# Nanobody design against a DUF4177 domain-containing protein

Target, a DUF4177 domain-containing protein from Geodermatophilaceae: MPTWEYASVITANDAESQRAGVSVKLPGGQSERQQGDTSSVLNKLGSEGWELVSYHSSGSGSWGFEQFWLKRQTGA

Starting nanobody, numbered sequentially along the chain: EVQLVESGGGLVQAGESLRLSCAASGSIADYIEVGWYRQPPGKQREGVAAILAQVFIYYAESVKGRFAISKANAKNTVYLQMNSLRPEDTAVYYCKVTRGFREYWGQGTQVTVSS

Computed backbone of the complex, before any changes:
């Protein structure tokens, strides 16, 4: 029976300063800031076998974030 | 389900400091947002400070240099250090967290700064 592991890509933005960032959290790891834009981060993860499965966005008017959830099959 | 309890509010004079605490009923190590919001009298609730994705820290411009957000993951507690308080900082302060796709709010704690 296949099993899955999950990673997240979180984008963050501050409306007032217009600062933005991208982070990745891999299984068993901590959130790590990334260089590059969202597409480059997702494409790198895709080349490592990760598949995007869910997207969610939220915001408070002061700042916002997006959640990209990816899965990869464990053990082949 | 996350329950949040704020404490540390009160009445202070301008120029003084307060430290707010927010105790969470569960782990805060993986929260997407951990933050503080405030609602001044007769105004809409506004963002004060937040830690996003564990690694990004944002502040409202009006509080930069005076307020500092922090968290202690081992204690599941979020803090807001408020220095050099001004009468315009008077508000009900709320703790907020986002876990997964849900957000949770505390009950609020009153901070009143007299001139």
């Amino acid at each position: 029976m296949p099993t899955w592991e999950y990673a997240s890509v979180i984008t963050a933005n501050d409306a007032e300063s217009q600062r933005a960032g991208v982070s990745v959290k891999l299984p068993g790891g901590q959130s790590e800031r990334q260089q590059g834009d969202t597409s480059s981060v997702l494409n790198k993860l895709g080349s490592e076998g990760w598949e995007l499965v869910s997207y969610h966005s939220s915001g408070s008017g002061s700042w916002g974030f997006e959640q990209f959830w990816l899965k990869r099959q464990t053990g082949a | 389900e996350v329950q949040l309890v704020e404490s540390g509010g009160g009445l202070v004079q301008a120029g003084e400091s307060l430290r707010l605490s927010c105790a969470a009923s569960g782990s805060i190590a993986d929260y997407i947002e951990v933050g503080w919001y405030r609602q001044p009298p007769g105004k809409q609730r506004e963002g004060v400070a937040a830690i996003l994705a564990q690694v990004f820290i944002y502040y409202a411009e009006s509080v930069k240099g005076r307020f500092a957000i922090s968290k202690a993951n081992a204690k599941n507690t979020v803090y807001l250090q408020m220095n050099s308080l001004r009468p315009e900082d008077t508000a009900v302060y709320y703790c907020k967290v986002t876990r997964g796709f849900r957000e949770y709010w505390g009950q609020g704690t009153q901070v009143t700064v007299s001139s």

All structures and binding outcomes here were computed, not measured.

## CDR2 and the surface around target A12

Trial 1 introduced F56I, Y58F and F101R. Relative to the starting design, the first incumbent, these seemed to disfavor the predicted complex. In CDR2, the smaller I56 kept target A12, G21 and V22 but lost S23 and R33, while F58 lacked the hydroxyl that had hydrogen-bonded to the target A12 backbone. In CDR3, R101 gained a hydrogen bond to target H56 but gave up the phenylalanine's packing against Q67 and W69.

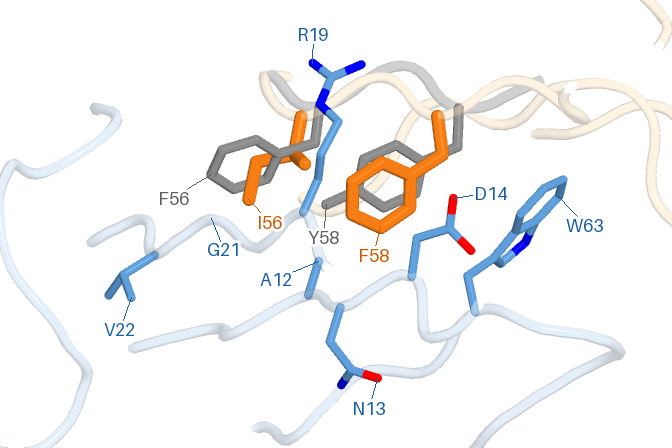
Y58F and F56I near target A12, G21 and W63, with old side chains in gray, new ones in orange and target residues in blue. In every panel, a dashed line is a polar contact in that particular model; some don't hold up in repeat predictions, and the text doesn't count them.

Trial 2 combined A29K, F56I and Y58F. As a result, predicted affinity was lost. Neither residue at CDR1 position 29 touched the target steadily. I56 lost target V22 and S23, and F58 again lacked the backbone bond. As in trial 1, binder E33 and L52 lost contacts with target W63, and binder A53 its bond to target S31, suggesting that the shared mutations unsettled their surroundings.

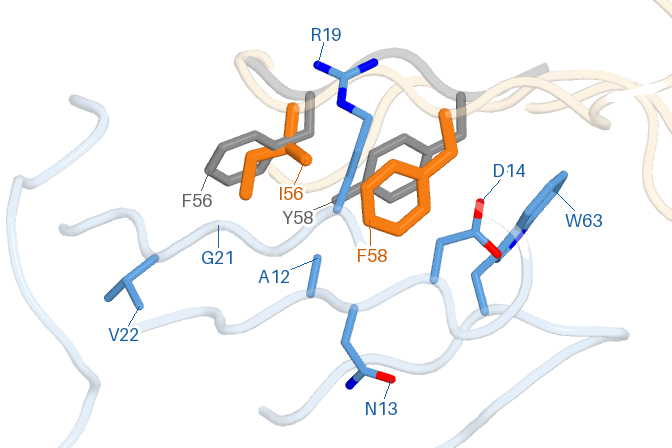
Y58F and F56I beside target A12, R19, V22 and W63.

Trial 3 made A53Y and F101Y. With these, the binder was expected to bind far less tightly, and no reliable pose emerged. Binder A53 had rested against target I10, where a tyrosine may not fit, though the hydroxyl added at 101 could not be ruled out.

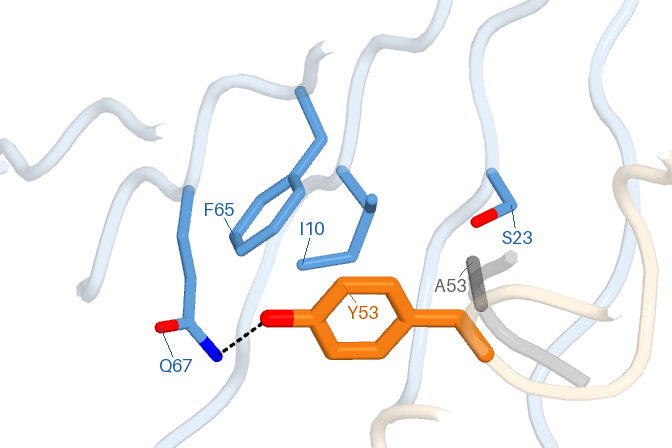
A53Y with target I10, S23, F65 and Q67.

In trial 4, introducing Q54L, V55E and Y59W in CDR2 gave much looser predicted binding, with no trustworthy pose. Binder Q54 and Y59 had only grazed the target, whereas V55 had packed against target S31 and R33. Glutamate might seem a natural partner for that arginine, but burying its charge could have been costly.

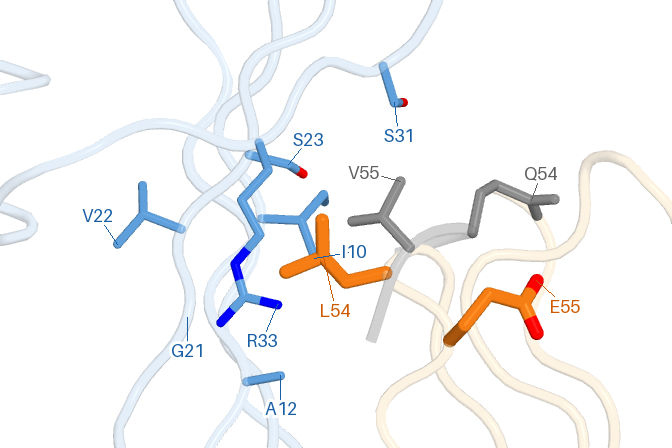
Q54L and V55E near target S23, S31 and R33.

Trial 5 tested I32Y, E33Q and Y58H. The variant's modelled interaction lost much strength against the incumbent, and its placement was uncertain. All three residues had been contacts: binder I32 with target I10, F65 and Q67, binder E33 with target W63 and F65, and binder Y58 with target A12, N13, D14, R19 and W63. A bulkier residue at 32 or a smaller, more polar ring at 58 may have disturbed this packing.

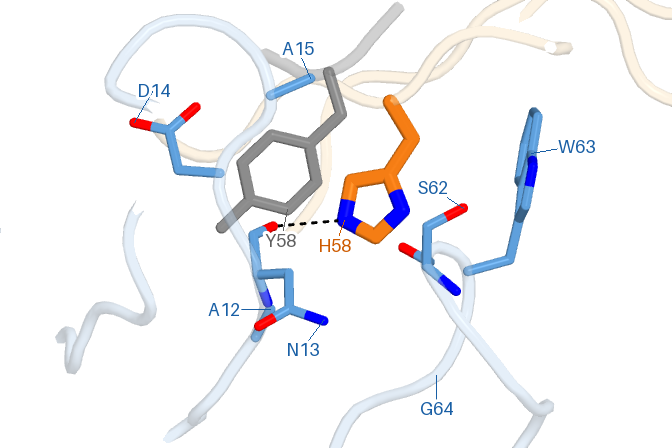
Y58H beside target A12, N13, D14 and W63.

Trial 6 paired I57E with Y58E. The predicted binding outlook was strongly negative. Binder position 57 lost only a glancing contact with target R19. E58, however, lost target A12, N13 and R19 and brought its negative charge close to target D14, so reduced packing and repulsion were the likely causes.

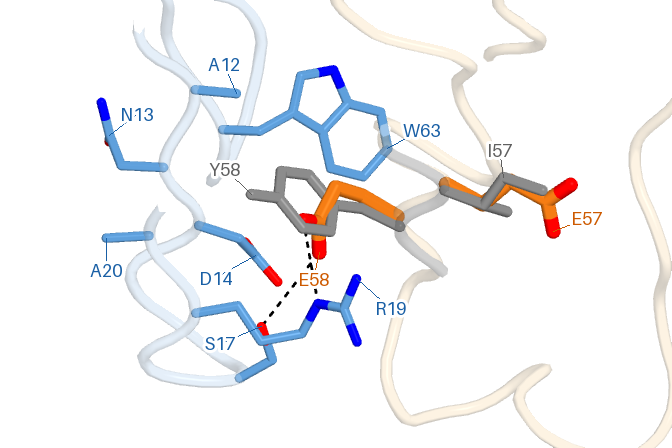
Y58E and I57E near target D14, R19 and W63.

Trial 7 paired Y31A with Y58F. Relative to the incumbent, these seemed to favor the predicted complex, and both were carried forward. F58 kept all the tyrosine's packing, suggesting that the ring mattered more than its hydrogen bond. CDR1 position 31 had no steady target contact before or after, but binder Q54 now packed against and hydrogen-bonded to target S31. That shift may have helped, though neither mutation could be credited alone.

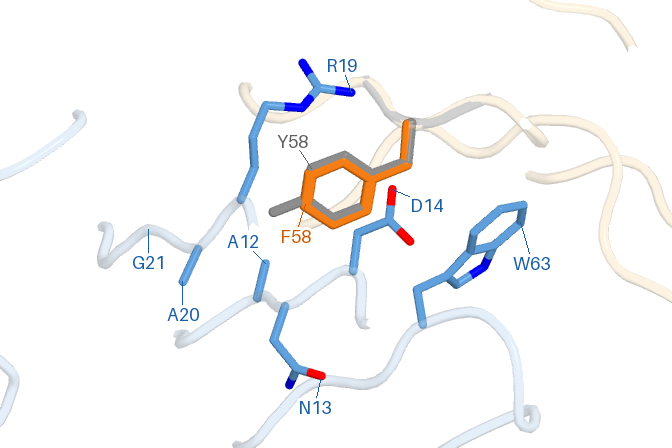
Y58F among target A12, N13, D14, R19 and W63.

## The face around target F65 and W63

Trial 8 introduced L52F, F56I and T98V. Predicted affinity was gained, and this variant became the incumbent. In CDR2, F52 packed on target A12 and F65, where the incumbent's leucine had touched A12 and W63. In CDR3, V98 kept target F65 with a wholly nonpolar side chain. I56 lost only target S23, and binder Y59 gained a backbone hydrogen bond to target R19, although backbone bonds from binder V55 and E61 disappeared. F56I had appeared in two losing variants, so the larger F52 may have compensated for the smaller residue at 56.

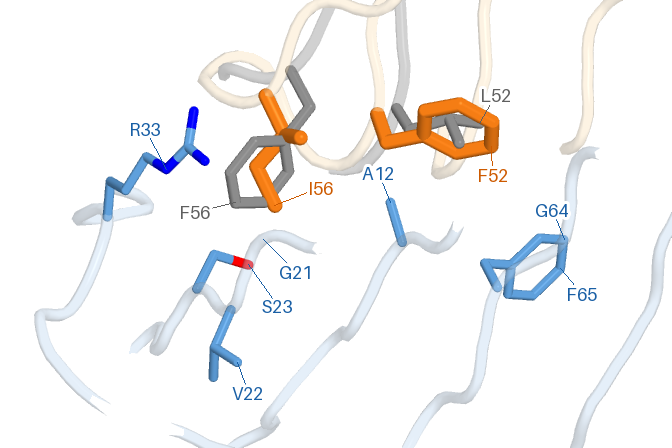
F56I and L52F with target A12, G21, V22, R33 and F65.

Trial 9 made I32L, V55M and Y59L. With these, the binder was expected to bind much less tightly. L32 traded target I10 for Q67, M55 added target E32 to its contacts, and L59 kept the backbone bond to target R19. These modest changes did not explain so large a drop, though the β-branched isoleucine and valine may have held their loops in better shape.

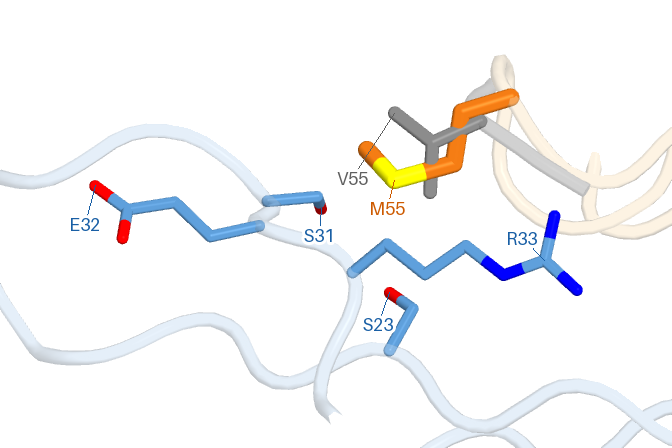
V55M beside target S23, S31, E32 and R33.

In trial 10, introducing F52L and I56T gave far looser predicted binding. L52 lost target F65. T56 hydrogen-bonded to target R33 but no longer packed on G21, V22 or R33, and binder F58 and Y59 both lost target R19. New hydrogen bonds to target W63 and Q67 apparently could not replace the nonpolar packing.

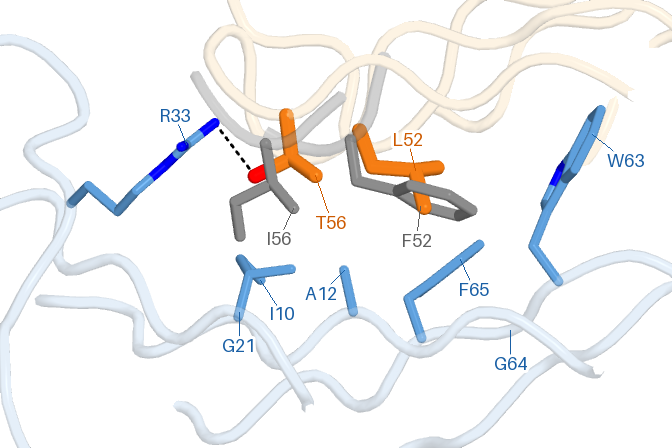
I56T and F52L near target A12, G21, R33 and F65.

Trial 11 tested A50K and F58W. The modelled interaction lost a great deal of strength against the incumbent, and no dependable pose was found. Both CDR2 positions had packed against target W63. A long, charged lysine in place of alanine, or a larger ring at 58, could have crowded that tryptophan.

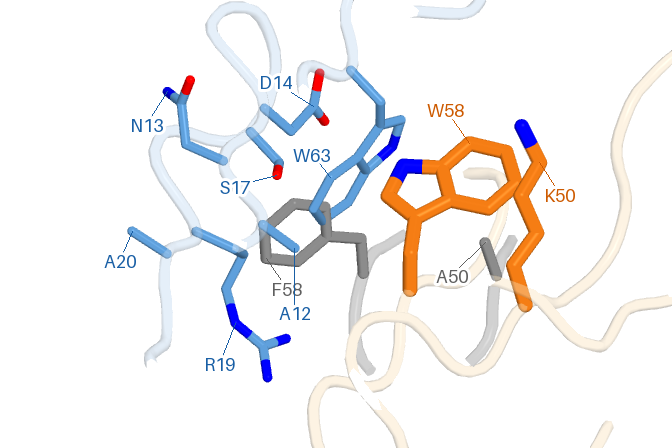
F58W and A50K around target W63, with A12, D14 and R19.

## CDR3 and the strand at target S54 to S58

Trial 12 combined A29K, V98A and F101R. The predicted binding outlook was positive, and all three joined the incumbent. K29 made no steady contact, and the smaller A98 still touched target F65. R101 kept the packing on target H56 and added a hydrogen bond to S54, while binder E103 gained one to target S58. This polar strand plausibly suited arginine, which can both pack and donate hydrogen bonds. A29K and F101R had each appeared in a losing variant, however, so any benefit may have depended on the accompanying residues.

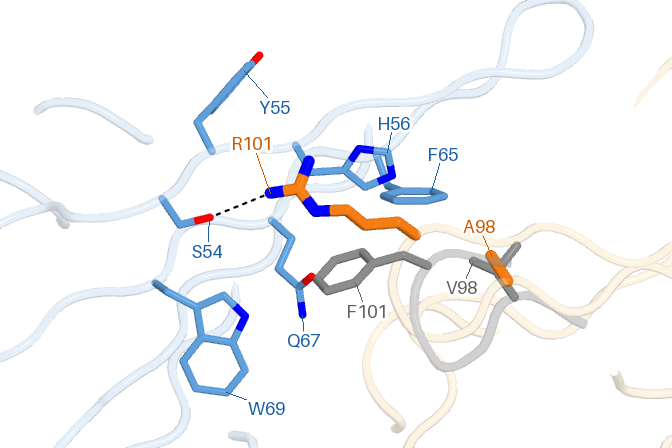
F101R and V98A with target S54, H56 and F65.

## The surface from target A12 to R33 and W63

Trial 13 paired A50L with F58K. Relative to the incumbent, these seemed to strongly disfavor the predicted complex. L50 still touched target W63. K58 hydrogen-bonded to the backbone of target N13 and S62 but lost the ring's packing on A12, N13 and R19. A positive charge near target D14 fared poorly, as a negative one had, suggesting a need for a ring here, although the bulkier L50 may have contributed.

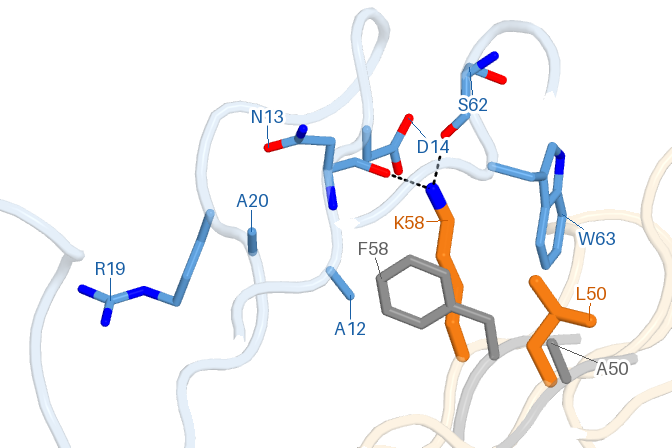
F58K and A50L near target N13, D14, S62 and W63.

Trial 14 introduced I56T, I57Q and A98V. As a result, predicted affinity was lost. T56 only brushed target A12, G21 and R33, and Q57 had no steady contact. V98 still packed on target F65, but the CDR3 hydrogen bonds to target S54 and S58 vanished. Those losses apparently outweighed gains that included a salt bridge from binder D30 to target K25.

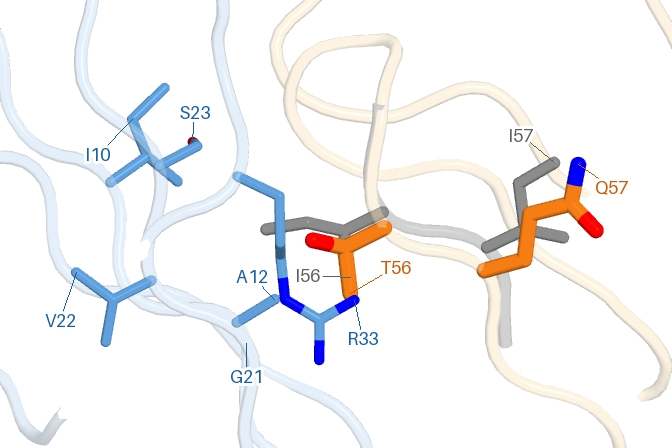
I56T and I57Q beside target A12, G21, V22 and R33.

Trial 15 made I56Q, G100K and E103D. With these, the binder was expected to bind far less tightly. Q56 hydrogen-bonded to target S23 and the I10 backbone but lost its packing on A12 and V22. In CDR3, D103 kept the bond to target S58, while K100 lost the glycine's light contact with target H56 and Q67. Polarity at 56 was again a suspect, as was the loss of glycine's backbone freedom.

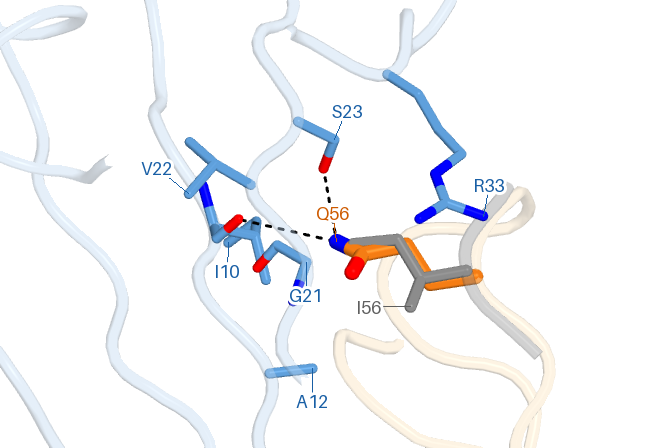
I56Q among target I10, A12, G21, S23 and R33.

In trial 16, introducing E33I, A50F and I56N gave much looser predicted binding and no credible pose. Binder E33 had packed on target F65, and binder A50 on target W63. The phenylalanine may have crowded W63, while asparagine probably suited the nonpolar patch at target A12 and V22 poorly.

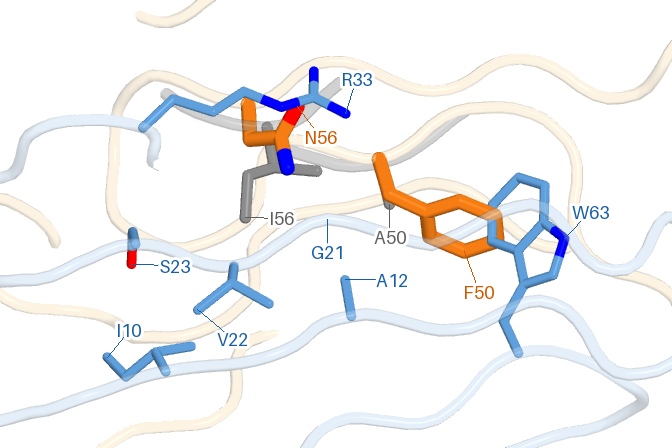
I56N and A50F, laid onto the earlier design's pose, with target A12, G21, V22 and W63.

## What the target wants

The best design came from trial 12 and carried A29K, Y31A, L52F, F56I, Y58F, T98A and F101R. It was predicted to bind far better than the start, with a confidently modelled interface.

Final sequence: EVQLVESGGGLVQAGESLRLSCAASGSIKDAIEVGWYRQPPGKQREGVAAIFAQVIIFYAESVKGRFAISKANAKNTVYLQMNSLRPEDTAVYYCKVARGRREYWGQGTQVTVSS

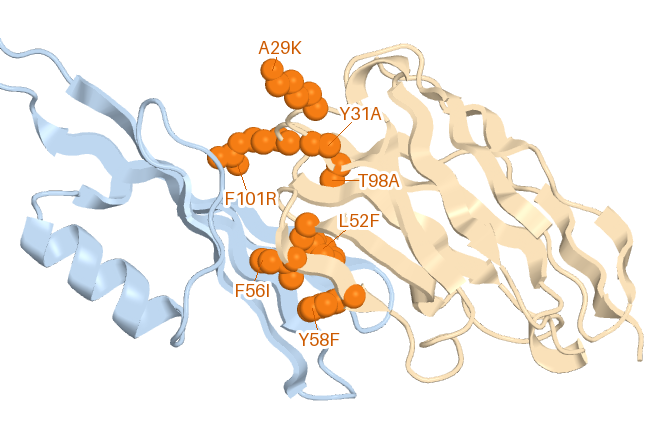
The final complex, with the target in pale blue, the binder in pale orange and side chains that differ from the start as orange spheres.

The predictions favored a nonpolar core built largely on CDR2: phenylalanine at 52 against target A12 and F65, a hydrophobic residue such as isoleucine at 56 over target A12, G21 and V22, and phenylalanine at 58 between target A12, R19 and W63. Around it, they favored keeping alanine at 50 and 53, against target W63 and I10, along with the β-branched binder I32 and V55. In CDR3, they favored a small residue at 98 against target F65, with R101 and E103 hydrogen-bonding to target S54 and S58.

The predictions disfavored variants with polar residues at binder position 56, either charge, histidine or tryptophan at 58, or added bulk at 50 or 53, and new hydrogen bonds did not rescue lost packing. Every trial changed several residues, so these preferences are inferences from combinations.